Student: How does a binder grip a surface where aromatic rings sit among acidic side chains? The rings invite close packing, but carboxylates need polar partners once water is displaced. The target is a phage protein, and the binder a nanobody.

Target sequence: MNMNAEPIKKSLYDKLKAQGVNRVKLCFSGGSDEGFLDVFIYPEFDYKDEAARDLVKEVENWAWEVYSYSGAGEGNDYGDNITYDLVENTVETEEWYMERTYGDSSEGELVVEDEE

Starting nanobody: QVQLQESGGGLVQAGGSLRLSCAASGHTDSLYVMGWFRQAPGKEREFVGAINVITDRTSYADSVKDRFTISRDNAKNTVYLEMNNLKPEDTAVYYCAARPRSEDYPGPIYGIAYWGQGTQVTVSS

Structure prediction before any mutation:
């Protein structure tokens, strides 16, 4: 079940647009006790730039004001991505979870060592 | 390149406390998450806890929640693991881990780009 996207705060939207941000992606993840959030801003800024780091922090703080995301699950990790497109003014949500994937297999003849 | 160096491991009695440190050096401005994993003999390496180095938000494994605390020095590239009420089950090599921001590997567990060499923690009964 996809999360419902929350409206973006106008002051933050205006700040992001003024800074040339085209897209913001919120990657929520769970599977442990507490949820975790990775924030991405596009175009990608130089993260040595203090202003860029501050902008990421503002987005993350806003996101935790309007979303709650529990990491209190069992089994494999899971998450929800919420992408705010500031050019088209659209929002997209995407659910994901981790699962084991098997690769190629091989087989060979069993070799029995001679008695000494 | 980023280098991680753990310190603070040792032998402690059950119920005791120990504080691990992880100092990061090199190109540390790109780091987004730092944290701790551990590996006991004969077991797979497991997540202990992590901290977002921008916001200081933390996440912990169920087995250590309420006993372990991760914190960060505001002025330095150093992360701490404060371990309280230690149990023999906490005996393991503890590894510092770090990653930059990554779309492919979000969350505290996946996409670890840098590992420390590990520090031994032994909890006697």

Tutor: Every structure and every shift in binding here comes from computation, not measurement. Numbering is sequential along each chain, with no antibody scheme. At the start, the nanobody's CDR2 loop lies against a target helix bearing Glu60 and Trp64, while CDR3 covers target strands bearing Phe36, Asp38 and Phe40.

Student: What comes of changing the binder's tyrosine 32 to arginine, arginine 99 to isoleucine, proline 106 to arginine and proline 108 to isoleucine?

Tutor: Computed binding goes down. Arg32 gains a salt bridge to target Asp38, but position 99 loses one. Tyr32's hydrogen bond to the target backbone and Pro108's packing against target Phe36 also go, and the nanobody shifts. The starting sequence remains the working design.

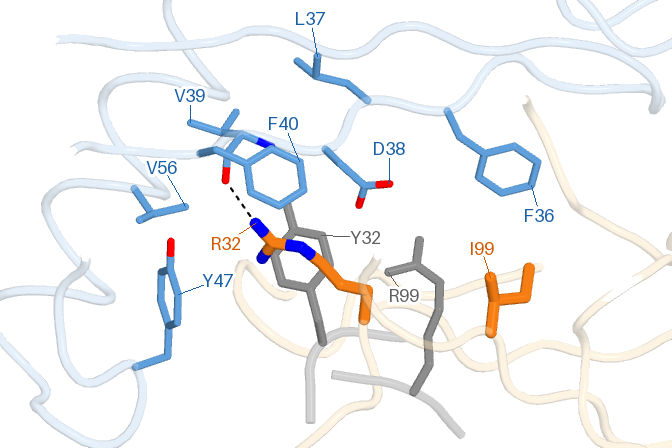
Tyrosine 32 to arginine and arginine 99 to isoleucine, with old side chains gray, new ones orange, and target residues, including Asp38 and Val39, blue. In every panel, a dashed line is a polar contact in that particular model; the text follows the consensus of the predictions, so the two can differ.

Student: And threonine 55 to asparagine with arginine 101 to asparagine?

Tutor: The pair is predicted to be neutral and is not kept. Asn55 still hydrogen-bonds to target Glu60, and Asn101 reproduces arginine's contacts with target Val39, Phe40 and Tyr47. The amides seem able to do the same polar work.

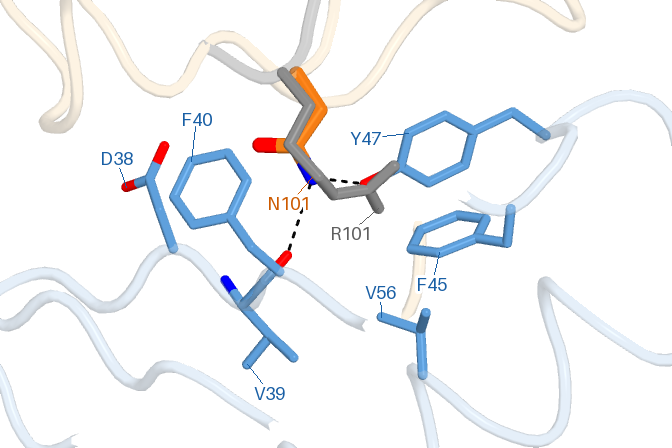
Arginine 101 to asparagine, beside target Val39, Phe40 and Tyr47.

Student: What about aspartate 29 to tyrosine, tyrosine 32 to arginine, serine 59 to asparagine and glycine 107 to glutamine?

Tutor: This variant is less likely to bind, by the model. The original residues touch target Lys48, Asp38, Val39 and Phe36, but the new complex is too uncertain to show what replaces those contacts, or which change is responsible.

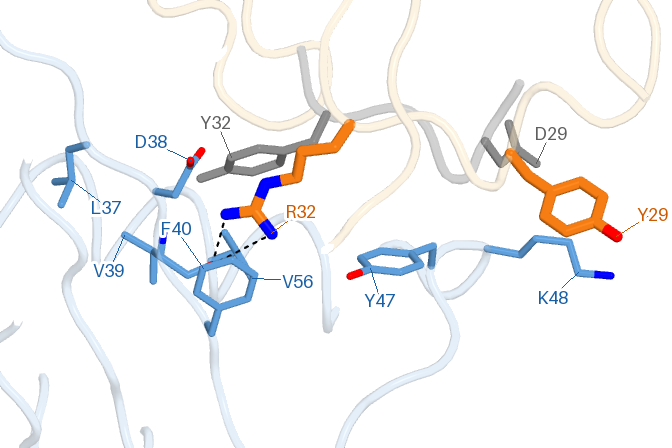
Tyrosine 32 to arginine and aspartate 29 to tyrosine, near target Asp38, Val39 and Lys48.

Student: Suppose serine 59 goes to threonine and arginine 101 to asparagine.

Tutor: That is predicted to be beneficial, and both changes enter the working design. Thr59 stays against target Phe36, Asn101 keeps the hydrogen bonds to target Val39 and Tyr47, and binder Arg57 gains a salt bridge to target Glu60. Threonine's extra methyl may suit the phenyl ring, though no variant isolates it.

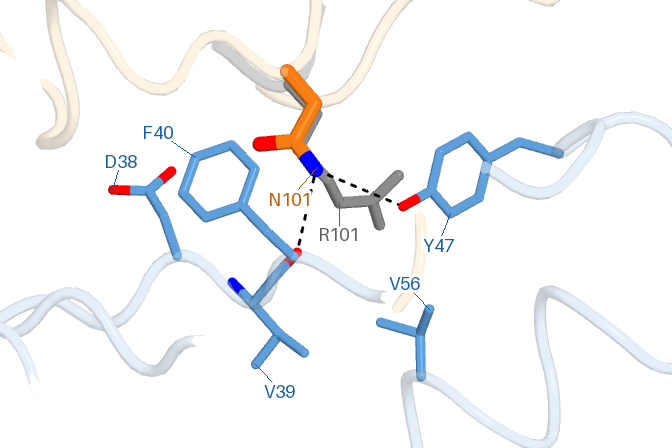
Arginine 101 to asparagine, with target Asp38, Val39, Phe40 and Tyr47.

Student: How about isoleucine 54 to tryptophan, glutamate 103 to asparagine, aspartate 104 to lysine and isoleucine 109 to glutamine?

Tutor: Computed binding goes up, and all four are carried forward. Trp54 keeps target Arg53 and Val56 as neighbours and trades target Tyr47 for Phe45 and Lys57; its broad ring plausibly covers the helix better. Gln109 hydrogen-bonds to target Asp77, which isoleucine only grazes. Asn103 gives up a salt bridge to target Lys25, and position 104 has no lasting contact either way. Shedding two acids may also suit this acidic target, but the credit is shared.

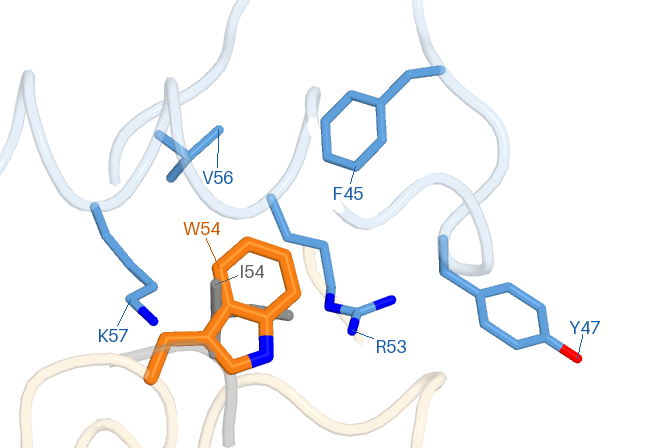
Isoleucine 54 to tryptophan, among target Phe45, Tyr47, Arg53, Val56 and Lys57.

Student: Then tryptophan 54 to tyrosine, arginine 57 to isoleucine, threonine 59 to asparagine and arginine 99 to asparagine?

Tutor: Together they are predicted to be strongly deleterious. They replace residues that rest on the target helix and Phe36, and remove the charge paired with target Asp38. The variant cannot be placed reliably, so losing several supports at once is only a likely explanation.

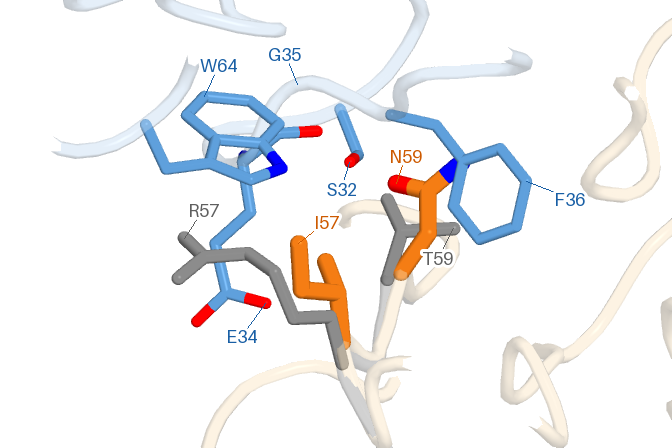
Threonine 59 to asparagine and arginine 57 to isoleucine, laid onto the working design's pose near target Glu34, Phe36 and Trp64.

Student: What of valine 33 to asparagine, tryptophan 54 to aspartate, threonine 55 to tyrosine and arginine 57 to isoleucine?

Tutor: This one is predicted to bind far worse, with no dependable structure. In the working design, Val33 touches target Phe36 and the other three line the target helix. Swapping hydrophobic groups for polar ones, and crowding the spot where Thr55 bonds to target Glu60, could each contribute.

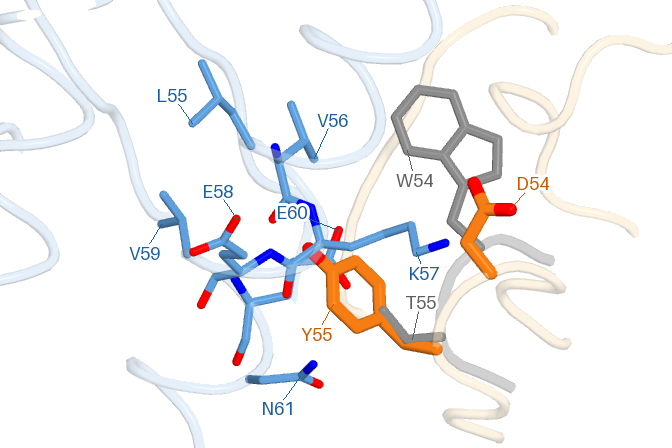
Threonine 55 to tyrosine and tryptophan 54 to aspartate, laid onto the working design's pose beside target Val56, Lys57 and Glu60.

Student: And valine 33 to serine, isoleucine 51 to threonine, glycine 107 to arginine and tyrosine 110 to leucine?

Tutor: Computed binding falls sharply, and the nanobody sits differently. Position 33 lets go of target Phe36, and position 110 of target Asp77 and Met98, while position 51 makes no stable contact in either design. Arg107 leans on target Phe36 but lacks glycine's backbone hydrogen bond to target Asp38, perhaps because a side chain prevents that close approach.

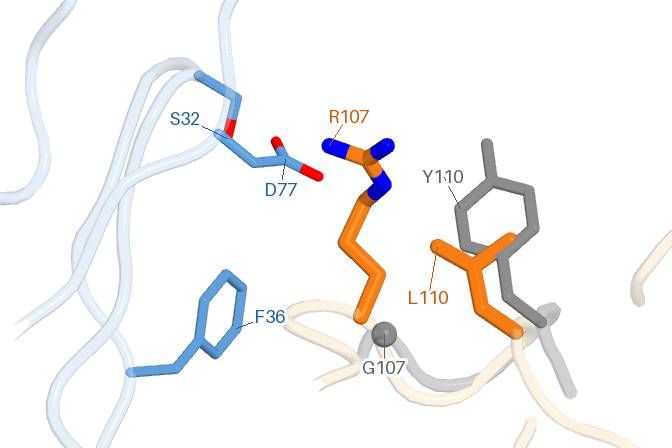
Glycine 107 to arginine and tyrosine 110 to leucine, with the old binder laid onto the new pose near target Ser32, Phe36 and Asp77.

Student: What does tyrosine 110 to isoleucine do alone?

Tutor: It is predicted to impair binding. Tyrosine lies against target Asp77 and Met98 and hydrogen-bonds to the aspartate. Isoleucine, with no polar group, touches only target Asn76, and binder Gln109 loses its own bond to Asp77. That acid probably needs a hydrogen-bond donor.

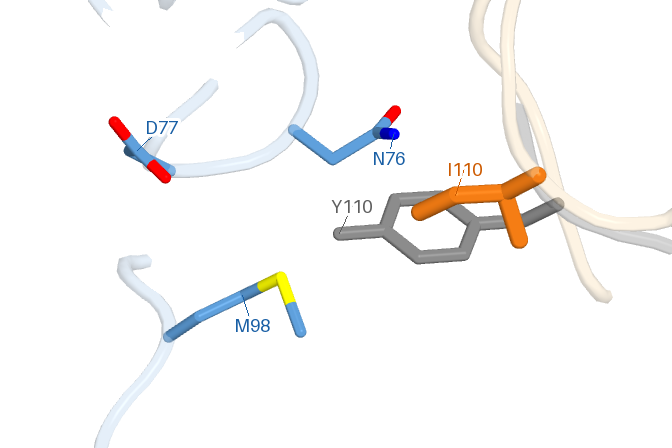
Tyrosine 110 to isoleucine, beside target Asn76, Asp77 and Met98.

Student: And asparagine 52 to methionine?

Tutor: The variant is predicted to bind worse. Methionine still touches target Phe36 but cannot replace the amide's hydrogen bond to target Glu60, and binder Tyr32 loses hold of that glutamate too. The carboxylate seems left short of partners.

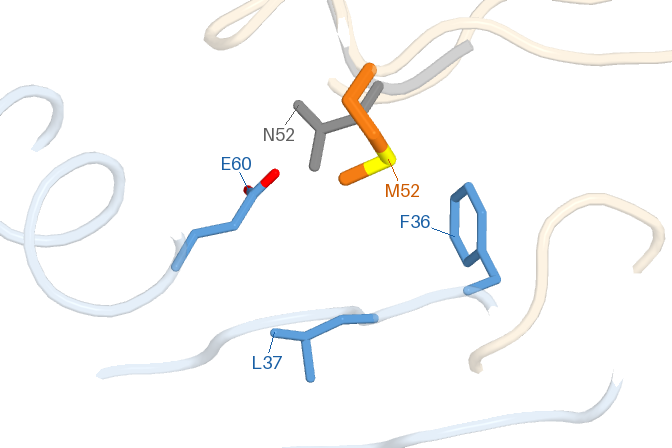
Asparagine 52 to methionine, near target Phe36, Leu37 and Glu60.

Student: What happens with alanine 113 to aspartate?

Tutor: It is predicted to improve binding and joins the working design. Neither residue makes a persistent target contact. Elsewhere, binder Trp54 and Asn101 settle against target Tyr47, while other contacts go, including binder Asn103's hydrogen bond to target Tyr42. These exchanges do not clearly explain the gain.

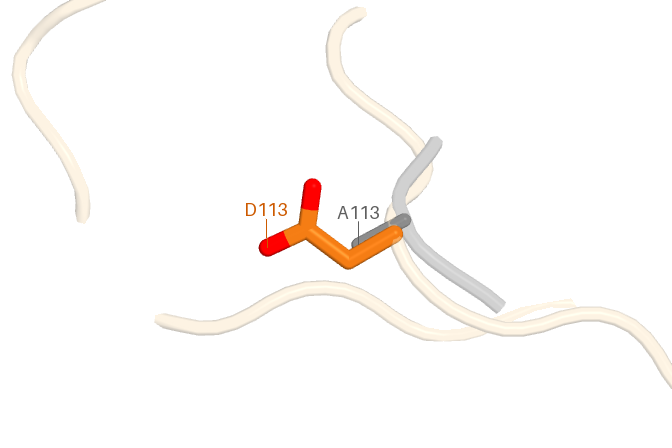
Alanine 113 to aspartate, with no target residue close enough to draw.

Student: How about serine 102 to arginine with tyrosine 110 to arginine?

Tutor: The model makes this variant much less likely to bind. Position 102 only brushes target Phe40, before and after. Arg110 forms a salt bridge with target Asp77, bonds to the backbone of target Asn76 and touches target Met98, while binder Thr59 loses a hydrogen bond to target Ser32. Such reasonable contacts leave the large drop unexplained.

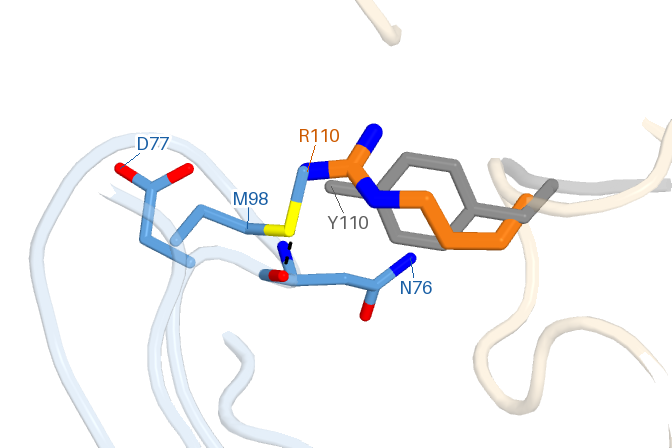
Tyrosine 110 to arginine, beside target Asn76, Asp77 and Met98.

Student: And asparagine 101 to serine?

Tutor: Computed binding goes down steeply, and no trustworthy complex emerges. Asparagine bonds to the backbone of target Val39 and nestles against target Phe40 and Tyr47, as the original arginine does. Serine may simply be too short to reach.

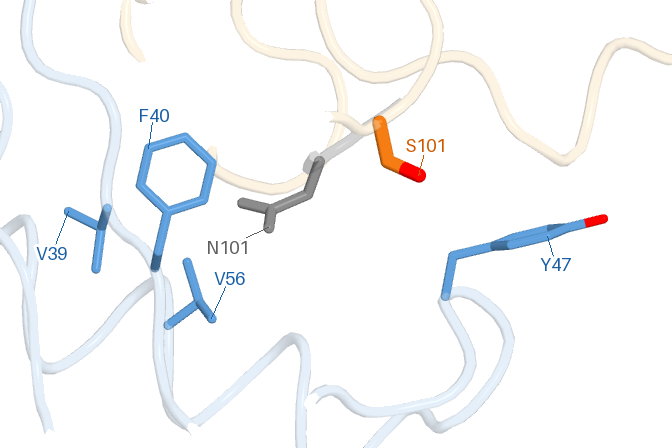
Asparagine 101 to serine, near target Val39, Phe40 and Tyr47.

Student: What about arginine 57 to asparagine?

Tutor: That is predicted to be deleterious. Arginine lies against target Trp64, whereas asparagine hydrogen-bonds to target Glu60 instead, and binder Tyr32 loses its bond to that acid. The new bond apparently cannot make up for leaving the ring.

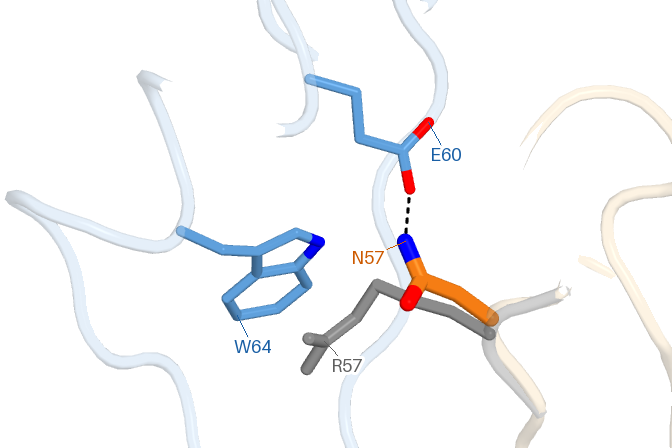
Arginine 57 to asparagine, with target Glu60 and Trp64.

Student: And arginine 57 to leucine?

Tutor: It is predicted to impair binding severely. Leucine touches target Trp64 and Phe36, but binder Tyr32 and Thr59 lose hydrogen bonds to target Glu60 and Ser32, respectively. Touching the ring therefore seems insufficient. Arginine's flat, positive end may matter beside an indole surrounded by acids, and neither replacement offers that.

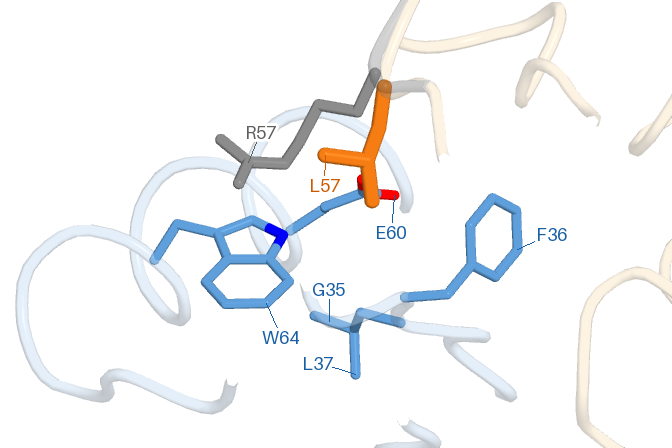
Arginine 57 to leucine, with target Phe36, Glu60 and Trp64.

Student: What of aspartate 29 to isoleucine, tryptophan 54 to glutamate, proline 106 to valine and proline 108 to phenylalanine?

Tutor: The variant is predicted to bind much worse, and its placement is unresolved. In the working design, Asp29 and Trp54 meet target Arg53, while the prolines cover target Cys27, Phe36, Asp38 and Phe40. Losing the indole and loosening CDR3 are plausible costs, though inseparable here.

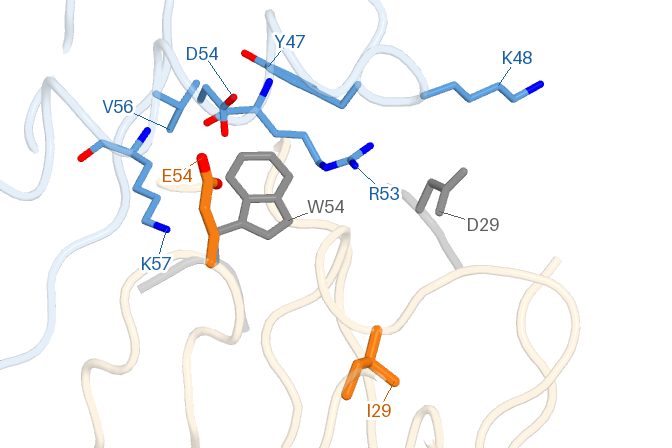
Tryptophan 54 to glutamate and aspartate 29 to isoleucine, laid onto the working design's pose near target Tyr47, Arg53 and Val56.

Student: Which design comes out best?

Tutor: The one carrying Trp54, Thr59, Asn101, Asn103, Lys104, Gln109 and Asp113. It is predicted to bind far better than the start, with a confidently modelled interface.

Its sequence: QVQLQESGGGLVQAGGSLRLSCAASGHTDSLYVMGWFRQAPGKEREFVGAINVWTDRTTYADSVKDRFTISRDNAKNTVYLEMNNLKPEDTAVYYCAARPNSNKYPGPQYGIDYWGQGTQVTVSS

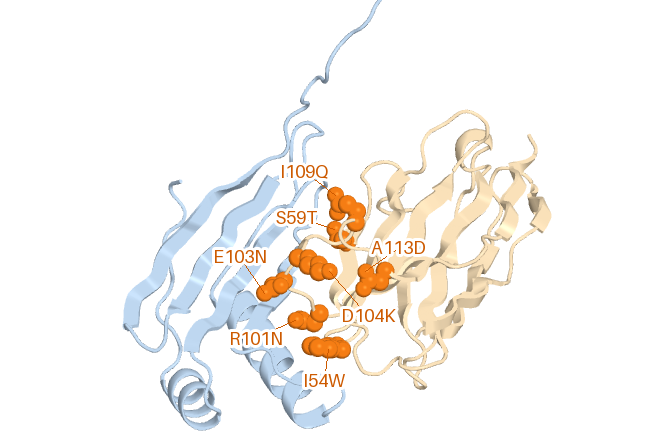
The final complex, with the target pale blue, the binder pale orange, and side chains that differ from the start as orange spheres.

Student: So what does this target want from a binder?

Tutor: The predictions favor side chains that combine packing with polar character. Single changes support binder Asn52 at target Glu60, Arg57 against target Trp64, Tyr110 at target Asp77, and a donor at position 101 long enough to reach the backbone of target Val39.

Grouped changes, which are weaker evidence, favor the binder's broad Trp54 on the target helix, its compact Val33, Thr59 and Pro108 around target Phe36, its Arg99, Pro106 and Gly107 at target Asp38, and its Gln109 at target Asp77.

The predictions argue against shortening position 101 to serine, removing the charge at 57 and, less certainly, placing an acid at 54. They also disfavor purely hydrophobic replacements at 52 and 110, where the target's carboxylates appear to need hydrogen bonds.